# Minibinder variants against the clostridial Veg protein

The site on the Veg protein from Clostridia poses a problem of mixed chemistry. Its strands and an adjoining loop expose aliphatic and aromatic side chains among hydroxyl groups, backbone amides and charges of both signs. A binder has to cover the nonpolar surface while giving a partner to each polar group that it takes away from water.

All structures and binding outcomes here are in silico predictions from a model, and none is measured.

Target sequence: MRTVNQDIKGTIDKVKEIKGQSFIIRVNRGRNRIETFEGVVESTYPAIFTVRAAGGELNSFSYNDILSKNILFYRKRK

Starting minibinder, 81 residues: PEEEENLAELRRLLQSPIKTEVFAEVVRRKFGGTKNPKDVTLKEFKDAIIEAMFSGAELDTSSVRKNFEKSYKRVKKLLNQ

Backbone model:
């Protein structure tokens, strides 16, 4: 397996692919704070990306949050 | 070449008022556990934005100074609500 930089590059590409699509998003904020919400990846930047919740709130995450599984994306069924 | 692309994108982002909430989120994420957002300086704001959105690339801030100042003022107003 390549370096951490290779893992992050692949993760950035995956996030760009799902940009604009609606998902059910599960976030572990630490200290047993688990949040679940419907949202869309709105913008991607080299170190972070943003997610707009269906309620209008803007959230930001790092690509390391995906690698550590602190944010998970679940497809919505029909 | 890459530096010019980053500078052009930075300038574009700073000129967009609709990105103010993105900048505020970056500031909250970076500083929210360590200091009052009221105490975030312009330099800290610039460093945080460049770190988060450009992976810490060394960007020429003199050509975007006024854009950073305007964005900083908008962000500070939003964070102090």
């Amino acid at each position: 397996m390549r370096t951490v930089n290779q893992d992050i590059k692949g993760t950035i590409d995956k996030v760009k692919e799902i940009k604009g699509q609606s998902f059910i998003i599960r976030v572990n904020r630490g200290r047993n704070r688990i949040e679940t919400f419907e949202g869309v990846v709105e913008s991607t930047y080299p170190a972070i990306f943003t997610v707009r919740a269906a309620g209008g709130e803007l959230n930001s995450f790092s690509y390391n949050d995906i690698l550590s599984k602190n944010i998970l994306f679940y497809r919505k069924r029909k | 070449p890459e530096e010019e692309e980053n500078l052009a994108e930075l300038r574009r982002l700073l000129q967009s008022p609709i990105k103010t909430e993105v900048f505020a989120e970056v500031v909250r994420r970076k500083f929210g556990g360590t200091k009052n957002p009221k105490d975030v300086t312009l330099k800290e704001f610039k460093d945080a934005i460049i770190e988060a959105m450009f992976s810490g690339a060394e960007l020429d801030t003199s050509s975007v100074r006024k854009n950073f100042e305007k964005s900083y003022k908008r962000v500070k107003k939003l964070l102090n609500q």

In the starting complex, binder Leu13, Val22 and Met53 gather around target Tyr45. On the binder's helix 2, Glu21 pairs with target Arg52, Glu25 hydrogen-bonds to target Ser60, and Arg29 pairs with target Asp65. On helix 3, binder Ala52 shares a backbone hydrogen bond with target Ala47. Each variant is built from and compared with the parent, meaning the best design up to that point.

## p.Ile18Glu

With p.Ile18Glu in place, predicted binding is stronger than for the starting design, and the variant becomes the parent. Binder position 18 lies in helix 2, and neither isoleucine nor glutamate holds a steady contact with the target in these complexes. A charged side chain generally tolerates water better than a hydrocarbon does, but the contacts do not explain the gain.

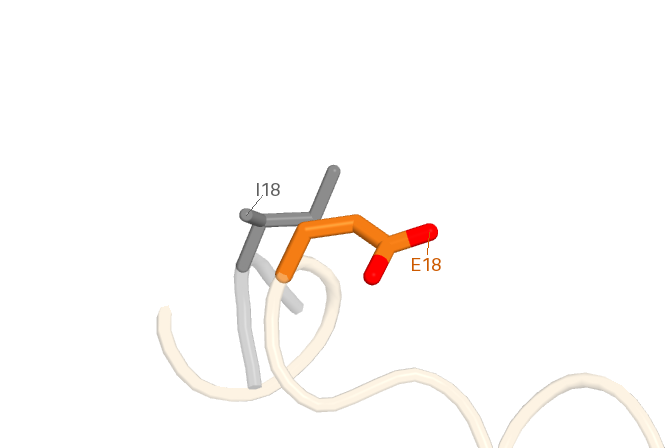
The p.Ile18Glu site, with the old side chain gray and the new one orange; target residues, blue in close-ups, are too distant to be drawn here. Here and below, any dashes link polar atoms that lie close in one sampled model; a bond that most other predictions lack is treated as absent in the text.

## p.Glu25His

With p.Glu25His, modelled binding improves greatly, and the mutation is carried forward. The glutamate in helix 2 lies along target Leu58, Asn59 and Ser60. Histidine keeps a hydrogen bond to that serine but rests against target Ile48 and Phe61, nonpolar neighbours that probably suit a ring better than a carboxylate.

The binder also shifts on the target. Its Glu18 takes over the salt bridge to target Arg52 from its Glu21, its Glu9 gains a hydrogen bond to target Tyr45, and its Val22 leaves that tyrosine. Part of the gain may come from this rearrangement.

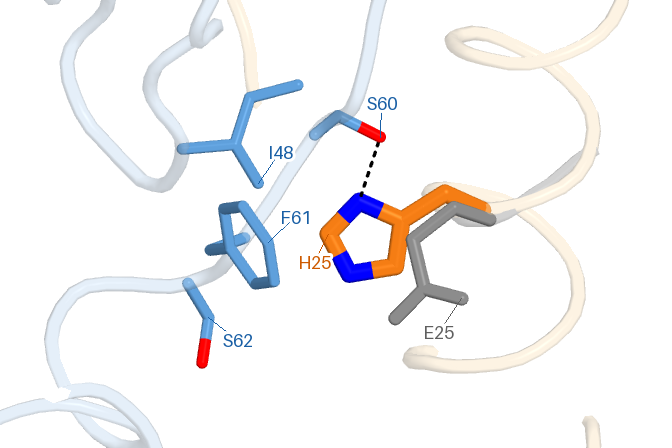
The p.Glu25His site with target Ile48, Ser60, Phe61 and Ser62, the old binder overlaid on the new pose.

## p.Glu21Ile + p.His25Tyr + p.Ser55Gly

Grafting p.Glu21Ile + p.His25Tyr + p.Ser55Gly onto the parent improves its predicted grip, and all three mutations pass into the new parent. Binder Tyr25 retains the ring contacts with target Ile48, Ser60 and Phe61, and trades the hydrogen bond to Ser60 for bonds to target Asp65 and the Ser62 backbone.

Binder Ile21 settles against target Leu58, whereas the glutamate only grazes target Ser60. In a binder loop, Gly55 largely gives up the serine's contact with target Pro46. The tyrosine's reach and the added nonpolar contact are both plausible benefits, but this variant cannot separate them.

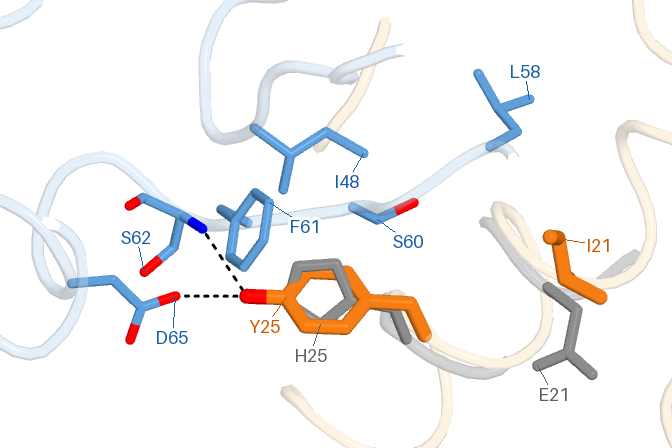
The p.His25Tyr and p.Glu21Ile sites with target Ile48, Leu58, Ser60, Phe61, Ser62 and Asp65.

## p.Tyr25Leu

In silico, p.Tyr25Leu should lower affinity sharply, so the parent keeps its tyrosine. Leucine cannot supply the hydrogen bonds to target Ser62 and Asp65, and it lies along target Leu58, Asn59 and Ser60, away from Ile48 and Phe61. The binder moves, regaining the salt bridge from its Arg29 to target Asp65 but losing the one from its Glu18 to target Arg52. Nonpolar character alone appears insufficient at position 25.

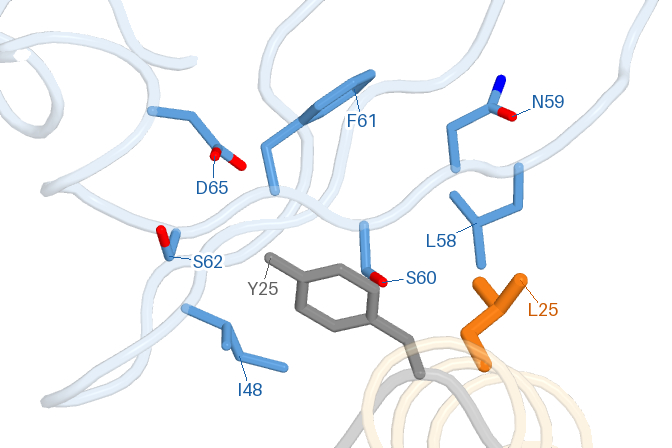
The p.Tyr25Leu site with target Ile48, Leu58 through Ser62, and Asp65.

## p.Glu18Phe

With p.Glu18Phe in place, computed binding is far weaker than for the parent, and the mutation is dropped. The ring leans on target Arg52 and Leu58 but cannot form the glutamate's salt bridge to that arginine. Binder Val22 also loses contact with target Thr50 and Leu58. The charge pair seems worth more than the new packing, even though it puts the glutamate near the like-charged target Glu42.

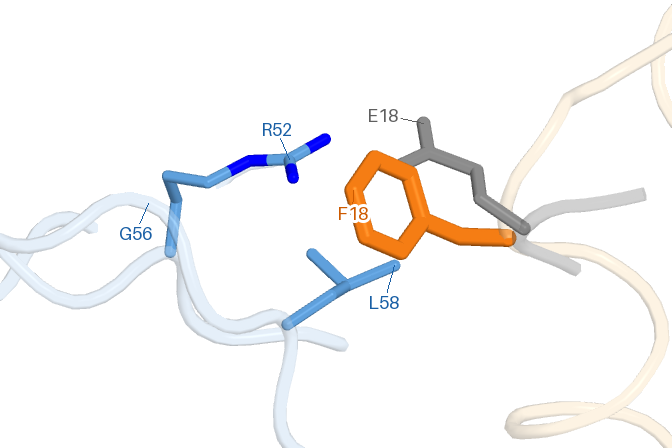
The p.Glu18Phe site with target Arg52, Gly56 and Leu58.

## p.Glu9Leu + p.Glu18Trp + p.Tyr25Trp

Under p.Glu9Leu + p.Glu18Trp + p.Tyr25Trp, predicted binding suffers badly, and the parent stands. No reliable complex emerges, so the new contacts are unknown. Binder Glu9, in helix 1, only brushes target Tyr45 in the parent, whereas the tryptophans replace the partners of target Arg52 and Asp65. Lost polar bonds and added bulk are both possible causes.

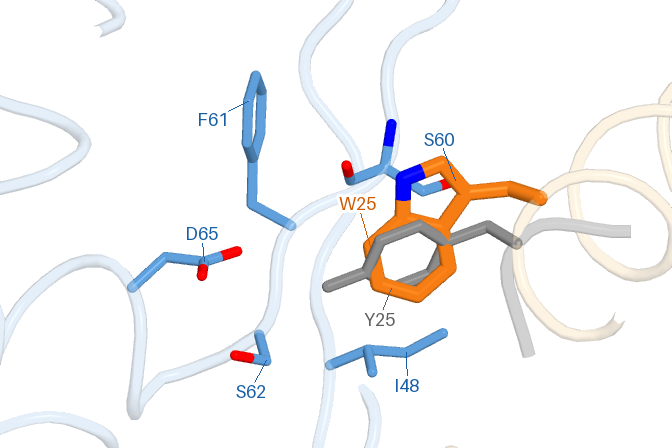
The p.Tyr25Trp site with target Ile48, Ser60, Phe61, Ser62 and Asp65.

## p.Met53Tyr

Introducing p.Met53Tyr greatly loosens the parent's modelled grip, so methionine stays. From helix 3, binder Met53 nestles against target Tyr45 and Ile48. With tyrosine there, the binder cannot be placed with confidence. A rigid ring ending in a hydroxyl may fit this nonpolar spot less well than a flexible thioether does.

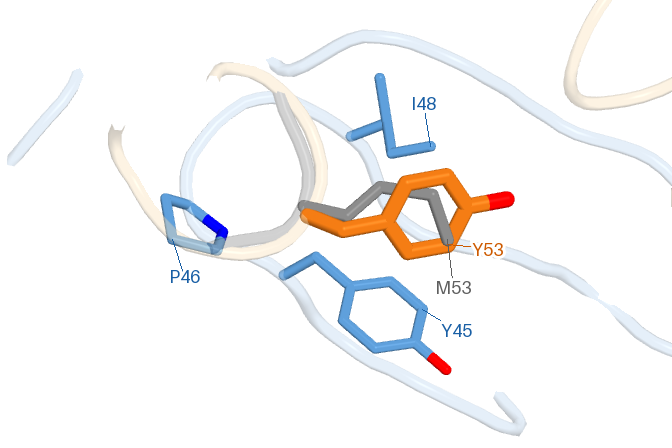
The p.Met53Tyr site with target Tyr45, Pro46 and Ile48.

## p.Phe54Pro

In silico, p.Phe54Pro should reduce affinity by a wide margin, and it is not kept. Binder Phe54 makes only glancing contact with target Pro46, yet the variant has no dependable binding geometry. Proline lacks the amide hydrogen used in helical bonding, so it may distort helix 3 beside binder Ala52 and Met53, both of which engage the target.

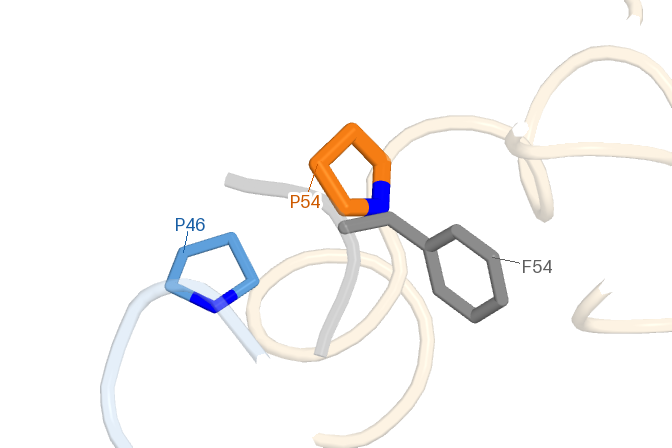
The p.Phe54Pro site with target Pro46, the variant overlaid on the parent's pose.

## p.Val22Leu

With p.Val22Leu in place, binding is predicted to be much weaker than for the parent, which retains valine. Binder Val22, in helix 2, sits against target Thr50 and Leu58. Leucine keeps the threonine contact but exchanges target Leu58 for Tyr45 and Ile48, while binder Lys19 comes near the like charge of target Arg52. The longer side chain may disturb the seating of the helix despite finding nonpolar partners.

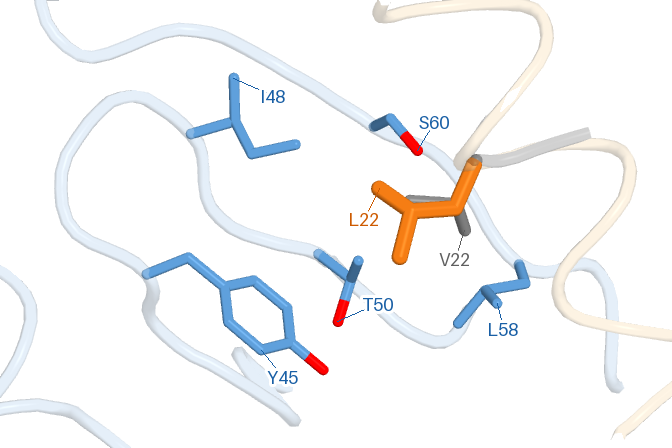
The p.Val22Leu site with target Tyr45, Ile48, Thr50, Leu58 and Ser60.

## p.Glu18Tyr + p.Lys19Glu + p.Tyr25Phe

With p.Glu18Tyr + p.Lys19Glu + p.Tyr25Phe, computed binding suffers heavily, and the parent is unchanged. Binder Phe25 preserves the ring packing but lacks the hydroxyl for bonding to target Ser62 and Asp65. Binder Tyr18 hydrogen-bonds to the backbone of target Gly56 and touches target Glu57 and Leu58, giving up the salt bridge. Next to it, binder Glu19 loses the lysine's contact with target Leu58.

New hydrogen bonds from binder Glu9 and Arg12 to target Tyr45 do not compensate. The missing polar links on helix 2 probably matter, though no single mutation can be blamed.

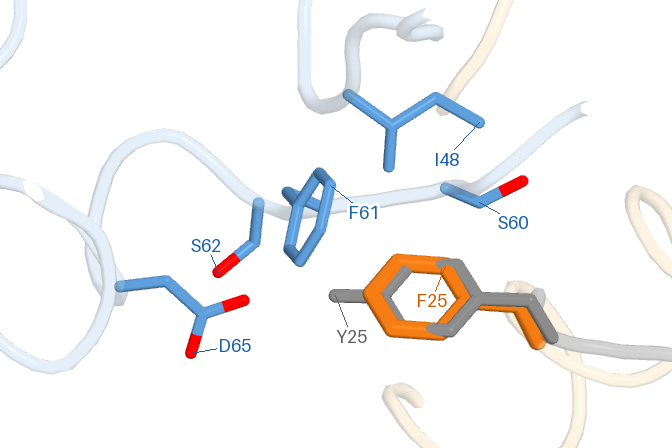
The p.Tyr25Phe site with target Ile48, Ser60, Phe61, Ser62 and Asp65.

## p.Met53His

Grafting p.Met53His onto the parent loosens its predicted grip, and the variant is set aside. Histidine still meets target Tyr45 but loses the methionine's contact with target Ile48. Binder Glu9 gains a hydrogen bond to that tyrosine without making up the difference. As with tyrosine at position 53, a polar ring seems a poor substitute for a pliable nonpolar chain.

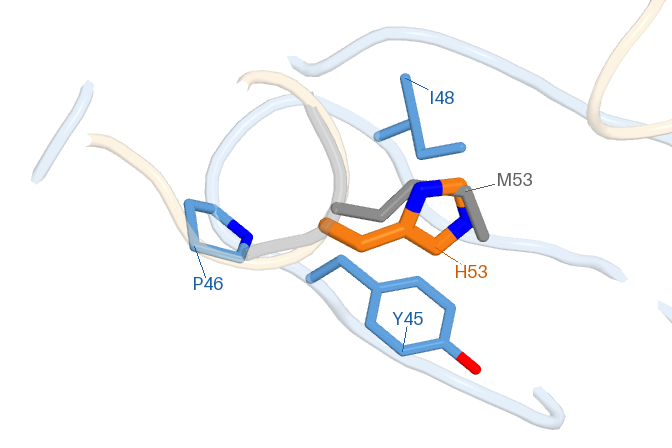
The p.Met53His site with target Tyr45, Pro46 and Ile48.

## p.Glu9Leu + p.Leu13Arg + p.Tyr25Asn

In silico, p.Glu9Leu + p.Leu13Arg + p.Tyr25Asn should lower affinity severely, and none of the three is kept. The complex is too uncertain for contacts to be read. In helix 1, arginine puts a charge where binder Leu13 rests on target Tyr45, and in helix 2, asparagine lacks the ring and reach of binder Tyr25. Either could be costly, and a role for position 9 cannot be excluded.

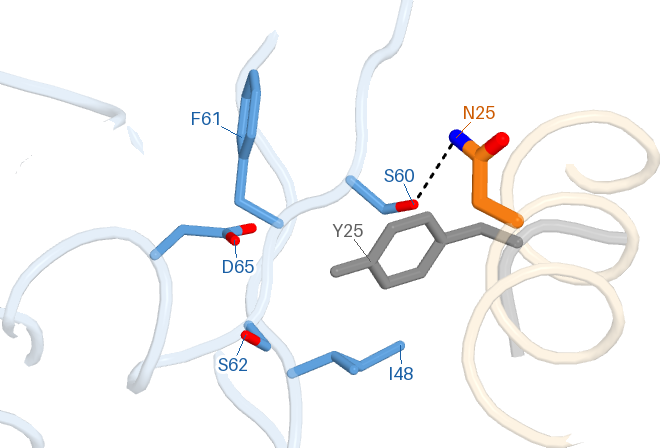
The p.Tyr25Asn site with target Ile48, Ser60, Phe61, Ser62 and Asp65.

## p.Ile21Leu + p.Arg29Phe + p.Ala52Glu

With p.Ile21Leu + p.Arg29Phe + p.Ala52Glu in place, modelled binding is weaker, so the parent remains. Binder Leu21 only skims target Leu58, against which isoleucine packs. Binder Phe29 makes firmer contact with target Ser62, and binder Glu52 keeps the backbone bond to target Ala47 while also leaning on it. Binder Lys19 approaches target Arg52, which may add repulsion, but the contacts do not single out a cause.

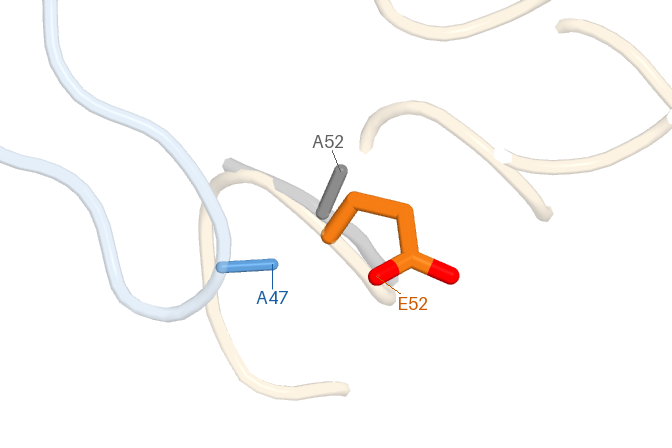
The p.Ala52Glu site with target Ala47.

## p.Tyr25Asp + p.Met53Phe + p.Lys66Gly

Under p.Tyr25Asp + p.Met53Phe + p.Lys66Gly, predicted binding suffers, and the set is not carried forward. Binder Asp25 offers a hydrogen bond to target Ser60 in place of all the tyrosine's contacts. Binder Phe53 still meets target Tyr45 and Ile48. Binder position 66 has no steady contact either way, though glycine could destabilize helix 4. Losing the tyrosine is a likely cost, but the contacts leave unclear why the drop is smaller than with p.Tyr25Leu.

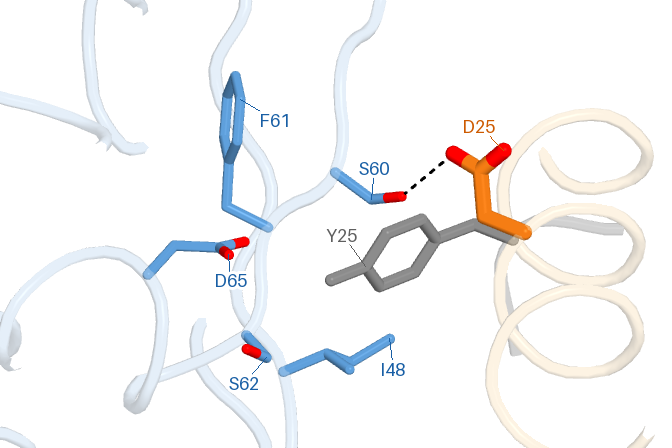
The p.Tyr25Asp site with target Ile48, Ser60, Phe61, Ser62 and Asp65.

## p.Arg12Ser

Adding p.Arg12Ser leaves the computed grip essentially unchanged, and the parent keeps arginine. Binder Arg12, in helix 1, only brushes target Tyr45, and serine makes no lasting contact. This position at the rim of the interface appears to contribute little.

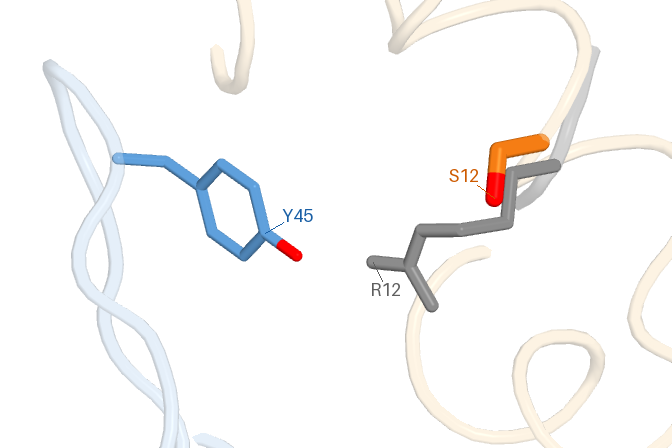
The p.Arg12Ser site with target Tyr45.

## p.Arg29Tyr

In silico, p.Arg29Tyr should lower affinity, and it is not adopted. Binder Arg29 lightly touches target Ala47, Ile48 and Ser62, whereas tyrosine presses against Ala47 and Ser62. Binder Glu9 and Glu18 gain contacts with target Tyr45 and Leu58 respectively, but binder Val22 comes away from target Thr50 and Leu58. Closer packing at one point of helix 2 may come at the expense of the fit further along.

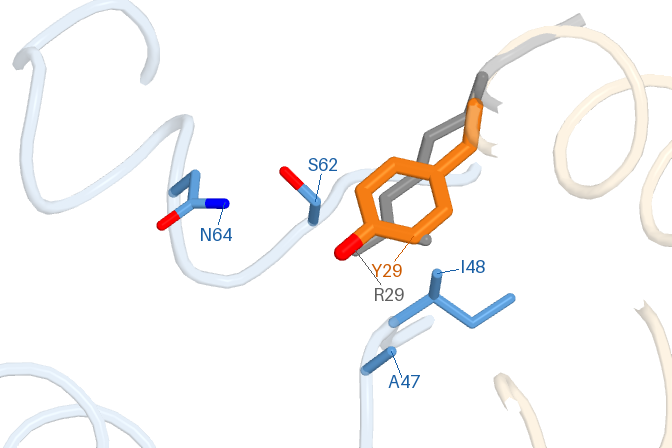
The p.Arg29Tyr site with target Ala47, Ile48, Ser62 and Asn64.

## p.Ile21Phe

With p.Ile21Phe in place, predicted binding is about the same as for the parent, which keeps isoleucine. Phenylalanine finds no steady partner, and target Leu58 loses contact with binder positions 21 and 22 while gaining binder Glu18. That exchange may offset the loss, or the isoleucine's contact may simply matter little.

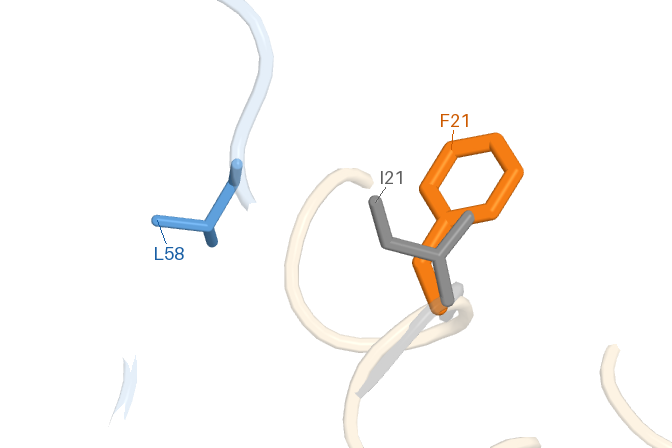
The p.Ile21Phe site with target Leu58.

## The resulting design

The best design overall is p.Ile18Glu + p.Glu21Ile + p.Glu25Tyr + p.Ser55Gly, written relative to the start. It is predicted to bind far more strongly than the starting minibinder, and its interface is modelled with confidence.

Final sequence: PEEEENLAELRRLLQSPEKTIVFAYVVRRKFGGTKNPKDVTLKEFKDAIIEAMFGGAELDTSSVRKNFEKSYKRVKKLLNQ

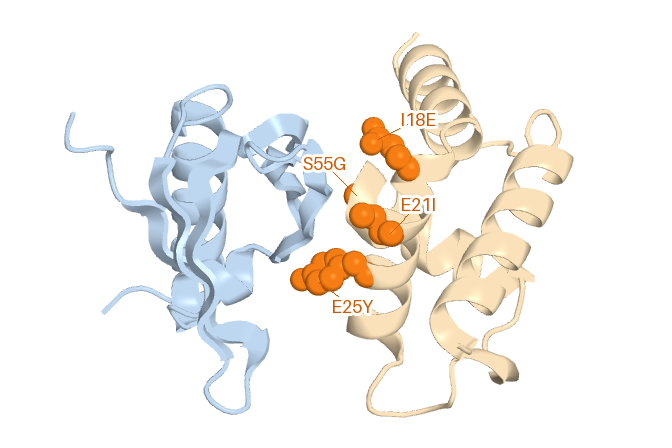
The whole final complex, with the target pale blue, the binder pale orange and the side chains that differ from the start as orange spheres.

## What this target wants from a binder

The predictions favor an interface carried by binder positions 18, 22 and 25 on helix 2. Position 25 does best with a ring that can also hydrogen-bond, as tyrosine does by covering target Ile48 and Phe61 while reaching target Asp65 and the Ser62 backbone. Position 18 favors glutamate opposite target Arg52, and position 22 a compact valine against target Thr50 and Leu58.

Around the target's loop, the predictions favor a flexible nonpolar methionine at binder position 53, spanning target Tyr45 and Ile48. Binder Leu13 and the backbone of binder Ala52 also hold this loop, though neither position is varied alone. Binder positions 12 and 21 each tolerate the single substitution tried.

The changes to avoid, on these predictions, are an aromatic ring at binder position 18, leucine at 22 or 25, tyrosine at 29, a polar ring at 53 and proline at 54. Added bulk is not expected to repay the loss of a well-placed salt bridge or hydrogen bond.